The target is a bacterial AAA family ATPase.

Target sequence: MKRIDSRKWEELHERSHGEAFLWIMTDRFVGGGLYILDEPEAALSPKRQLSMLTRMDELVREGSQLIIATHSPILMAYPNATIYELDQSGIHEVDYEDTEHYQITRDFLQQRGSFLRHLLKT

Starting binder: MPSGEILWVAPNVSGEDSDRIKALEEAIKKIKNPRLKSMLERLLEAWKEKYEKGEPISDVIYLPN

Every structure and every change in binding described here is a computed prediction, not a measurement.

Step 1. If the binder is edited by Y62F, it is predicted to bind more strongly. On the binder's second strand, Y62 sits in a largely hydrophobic pocket that includes target I68, L75, M76, Y78 and I83. Phenylalanine gives up a hydrogen bond to the target's L75 backbone but keeps the packing and also reaches target M56. Burying the hydroxyl may have cost more than its bond returned. This design becomes the reference, the best so far, on which further mutations are made and judged.

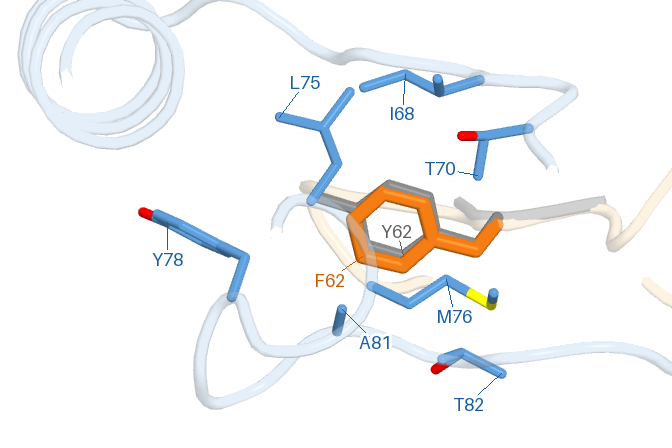
Y62F is shown near target I68, L75, M76 and Y78, with the old side chain gray, the new one orange and target residues blue. These views use one predicted model apiece and draw its polar contacts as dashes; some don't hold up in repeat predictions, and the text doesn't count them.

Step 2. With E5Q, the modelled complex stays about as stable as before. Either residue, on the binder's first strand, forms a backbone hydrogen bond with target D38, which needs no side-chain charge. The reference keeps E5.

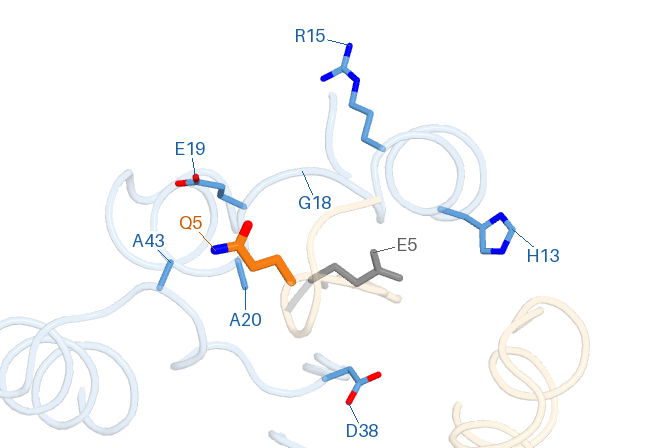
E5Q is shown near target H13, R15 and D38.

Step 3. From what the model says, N12G+K50L+L63S likely diminishes binding. Binder G12 loses a backbone bond to target G32, and binder L50 cannot keep the salt bridge to target E93. On the second strand, S63 bonds with target Y84 and H101 but gives up leucine's packing and its backbone pairing with target I68 and T70. Any of these losses could matter, and all three mutations are dropped.

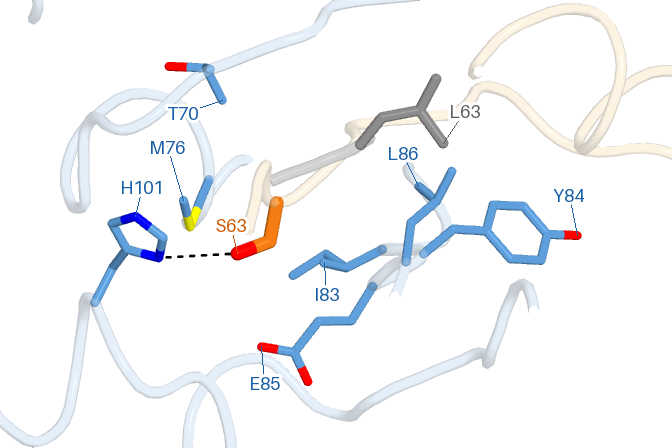
L63S is shown near target T70, Y84 and H101.

Step 4. The predicted effect of E5H+D59Y+F62S is weaker engagement than the reference achieves. Binder H5 trades target D38 for H17, and binder Y59 adds a backbone hydrogen bond to target Q65. Binder S62 retains its strand pairing, but its pocket contacts shrink to target I83. A small polar group in a greasy pocket is a plausible cause, though it is not tested alone. The set is discarded.

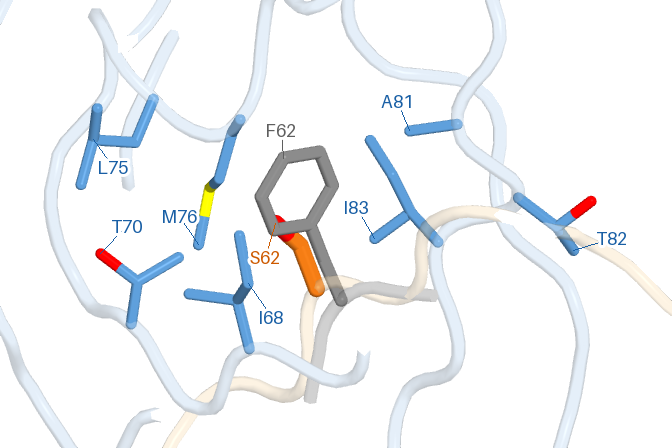
F62S is shown among target I68, L75, M76 and I83.

Step 5. If the binder carries L7I, it is expected to bind about as strongly. Both isomers pair the first strand with the backbone of target I36 and rest against target D38, although isoleucine loses the packing against I36. The reference retains L7.

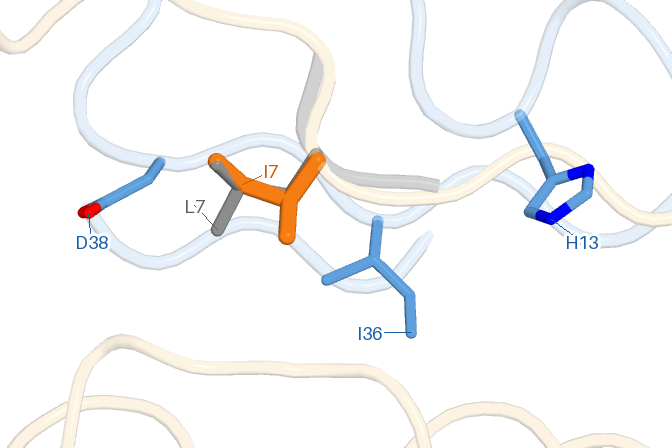
L7I is shown beside target H13, I36 and D38.

Step 6. After A10S, the complex is predicted to hold much as before. This binder loop residue meets target L34 through a backbone hydrogen bond, and the added hydroxyl finds no new target partner. Alanine stays.

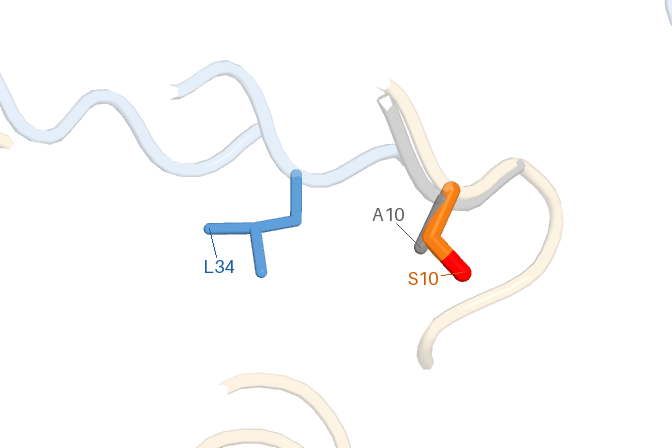
A10S is shown next to target L34.

Step 7. According to the model, A10D likely has little effect on binding. The backbone bond to target L34 again survives, while nearby binder N12 and V13 lose theirs to target G32. Position 10 seems to work through its main chain, which would explain why it tolerates a charge. The reference is unchanged.

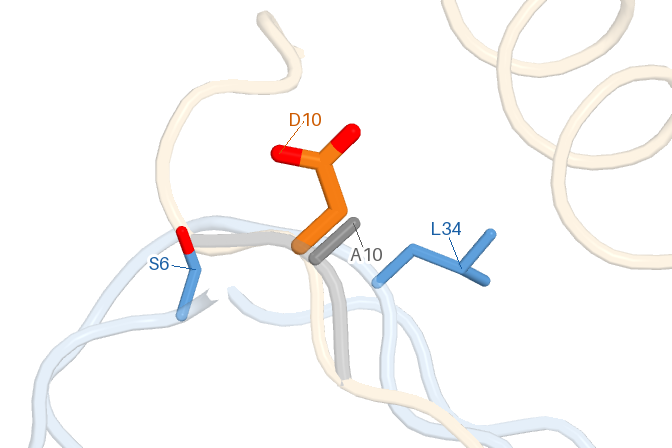
A10D is shown with target S6 and L34.

Step 8. For A27N+V60P+N65Y, computed engagement falls below that of the reference. None of the new residues keeps a steady hold on the target, and the binder shifts position. Binder A27 was only in light contact, but V60 lay against target Y78 and A81 and paired with target T82, while binder N65 hydrogen-bonded to target E39 and H71. Proline lacks an amide hydrogen and may disrupt the strand pairing, though its share cannot be separated. None is kept.

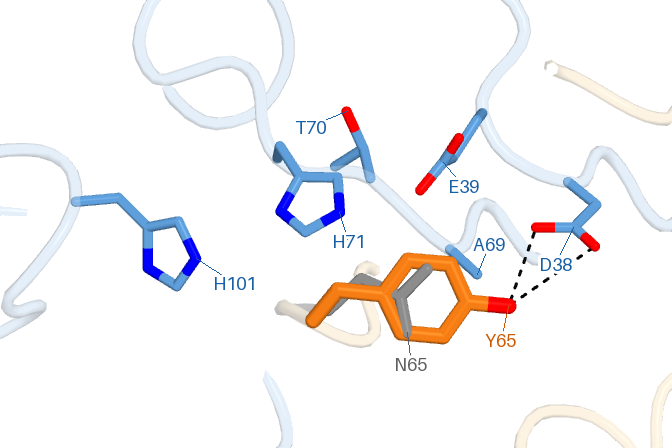
N65Y is shown near target E39, A69, T70 and H71.

Step 9. If L43I is introduced, predicted binding remains about the same. On the binder's second helix, the side chain stays against target Y84 and exchanges target I67 for I91, while binder L40 picks up I67. One hydrophobic contact appears to offset another. L43 stays in the reference.

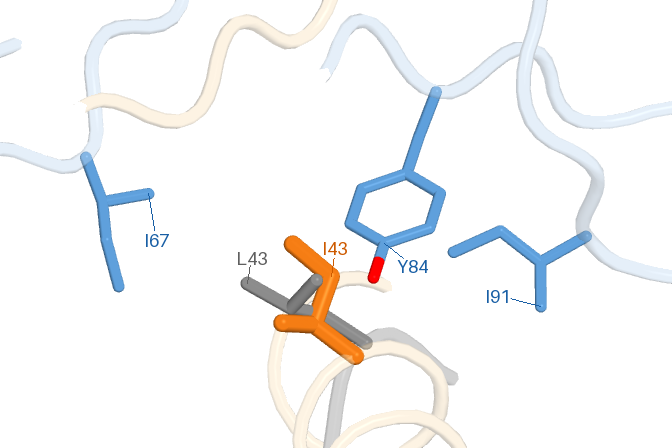
L43I is shown among target I67, Y84 and I91.

Step 10. With W8V, the computed complex is about as stable as before. In the binder's loop, tryptophan lies against target L34 and I36 and makes a backbone bond with the latter, whereas valine touches target W9 instead. The contacts do not explain why this costs so little. The reference keeps W8.

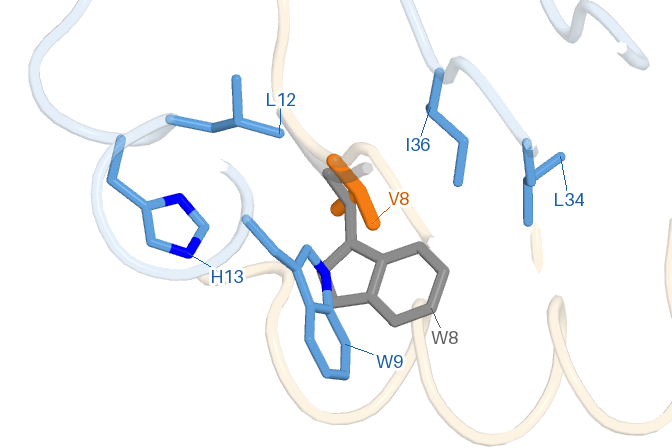
W8V is shown near target W9, L34 and I36.

Step 11. The model suggests that L24F leaves binding largely unaffected. From the binder's first helix, leucine only grazes target I36 and I67, and the larger ring settles against both. However, binder L40 and L43 lose their contacts with those residues, so packing seems merely redistributed. The mutation is not adopted.

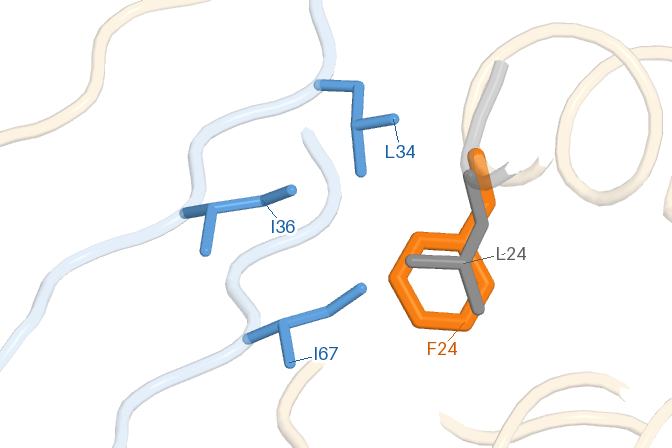
L24F is shown beside target L34, I36 and I67.

Step 12. The predicted effect of V9I+D59R+P64I is stronger engagement than the reference achieves. Binder I9 exchanges packing against target F29 and Y35 for a backbone bond with L34, and binder R59 adds hydrogen bonds to target G63 and Q65.

At the end of the second strand, where P64 made little contact, I64 nestles against target M76, I83, E85, T99 and H101 and pairs with the backbone of target Y84 and L86. Replacing proline frees an amide hydrogen and probably lets the strand pairing extend, but the gain can be credited only to the trio. All three enter the new reference.

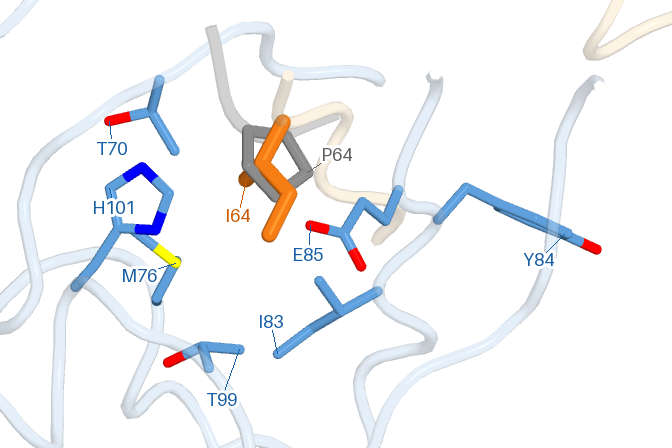
P64I is shown among target M76, I83, Y84, E85, T99 and H101.

Step 13. If this binder is edited by F62V, it is expected to bind about as well. Valine touches only target M76 and I83 in the pocket but keeps the backbone pairing with target T82 and Y84. A nonpolar residue that favors strands may be enough, and new backbone bonds from binder G4 to target D38 and E39 may compensate. F62 is retained.

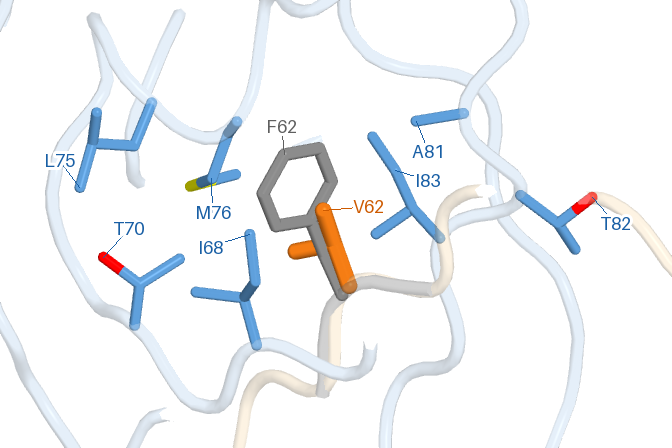
F62V is shown among target M76, T82 and I83.

Step 14. Following L7F+W8Y+F62V, the modelled complex holds about as firmly as the reference. Binder F7 adds packing against target L12, E14 and I36, and binder Y8 moves to target W9, H13, W23 and Y35, while V62 repeats its smaller footprint. Since F62V alone is neutral, the two aromatic mutations seem to add little together. The set is left behind.

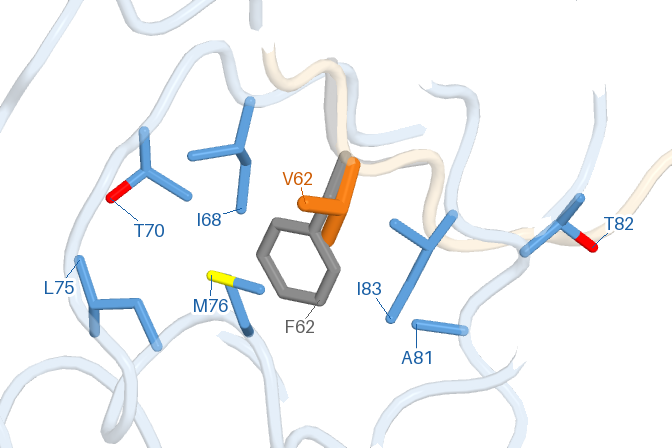
F62V is shown with target I68, L75, M76 and I83.

Step 15. From what the model says, V13S+A46I+I64T likely makes little difference to binding. Binder S13 lets go of target G33, and binder I46 touches target Y84 and I91 as alanine did. Binder T64 loses some packing but preserves the strand pairing and adds hydrogen bonds to target T70 and H101. This suggests that position 64 depends more on its backbone than on a fully nonpolar side chain. The reference stands.

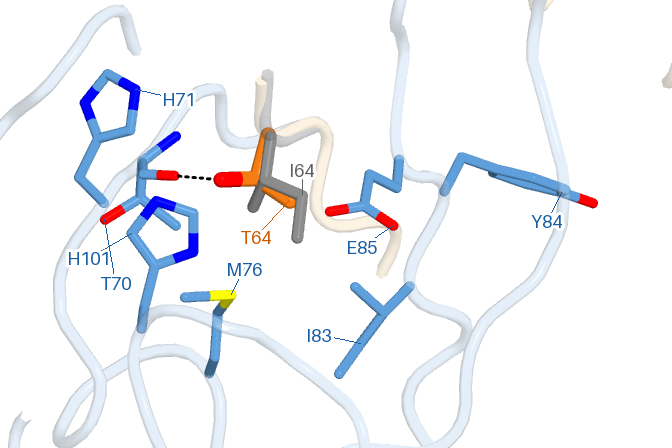
I64T is shown near target T70, M76, E85 and H101.

Step 16. For W8I, predicted engagement is comparable to the reference. Tryptophan, now against target E10, E11, L12 and L34, gives way to an isoleucine touching target H13. Such changeable partners suggest a loosely held binder loop. W8 remains.

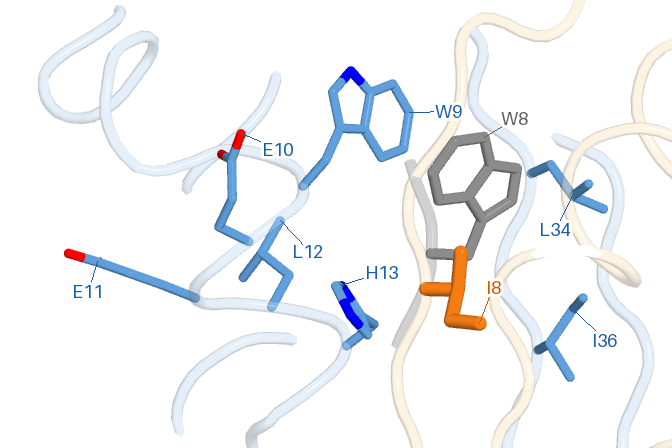
W8I is shown near target E10, E11, L12, H13 and L34.

Step 17. If the binder takes on I6E+K30I+V60L, it is predicted to bind about as strongly. Binder E6 swaps packing against target L12 for a backbone bond with D38, and binder I30 reaches target W9. Binder L60 keeps its pairing with target T82 and extends to the target's M56 and V60. The extra packing brings no clear net gain in this combination, which is not carried forward.

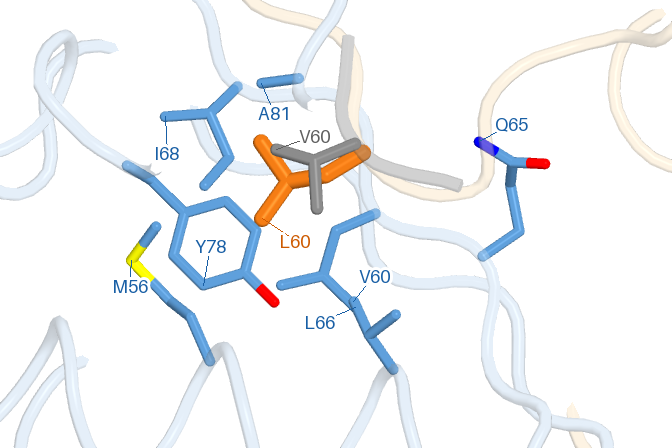
Binder V60L is shown among target M56, V60, L66, Y78 and A81.

Step 18. With E5W, the computed stability of the complex changes little. Binder E5 only skims the target in this reference, and tryptophan finds target H13, apparently too peripheral a contact to matter. The reference keeps E5.

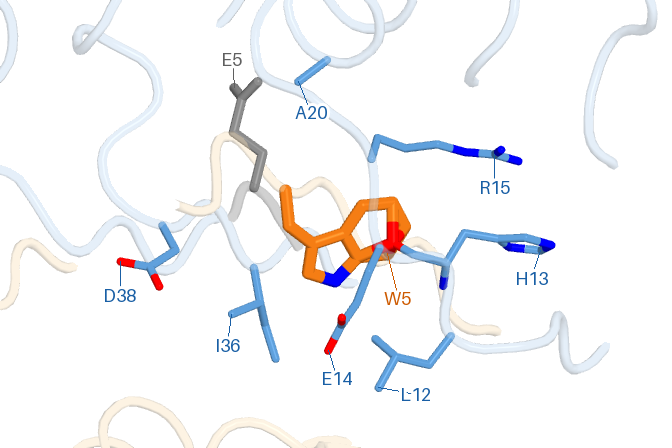
E5W is shown near target H13, E14, R15 and D38.

The best design overall is the reference from step 12. It carries V9I+D59R+Y62F+P64I, has a confidently modelled interface, and is predicted to bind far better than the starting binder.

Final binder: MPSGEILWIAPNVSGEDSDRIKALEEAIKKIKNPRLKSMLERLLEAWKEKYEKGEPISRVIFLIN

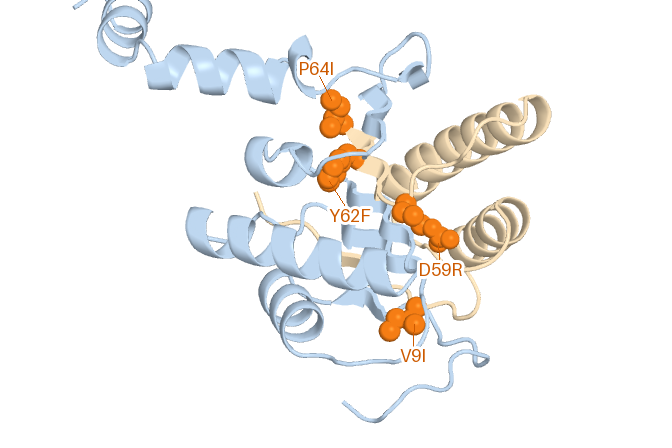
The whole final complex is shown with the target pale blue, the binder pale orange and the side chains that differ from the start as orange spheres.

The predictions favor a binder whose residues 59 to 64 form a continuous strand-like segment, pairing with target L66, I68 and T70 on one side and T82, Y84 and L86 on the other. Binder position 62 wants a nonpolar side chain: phenylalanine does better than tyrosine, and valine matches it in the final background. Valine or leucine suits position 60, while I61 and L63 supply hydrophobic packing. Position 64 accepts isoleucine or threonine, both able to continue the pairing, and arginine at 59 is part of the favored combination.

The binder's helices support this strand, with L36, M39, L40, L43 and W47 covering target I36, I67, Y84 and L86, and with R35 and K50 forming salt bridges to target D38 and E93. The mutations tried at binder positions 5, 7, 8 and 10 make little predicted difference, and extra bulk alone is not rewarded. The predictions argue against proline within the second strand and serine at 62 or 63, although each of these was assessed only alongside other mutations.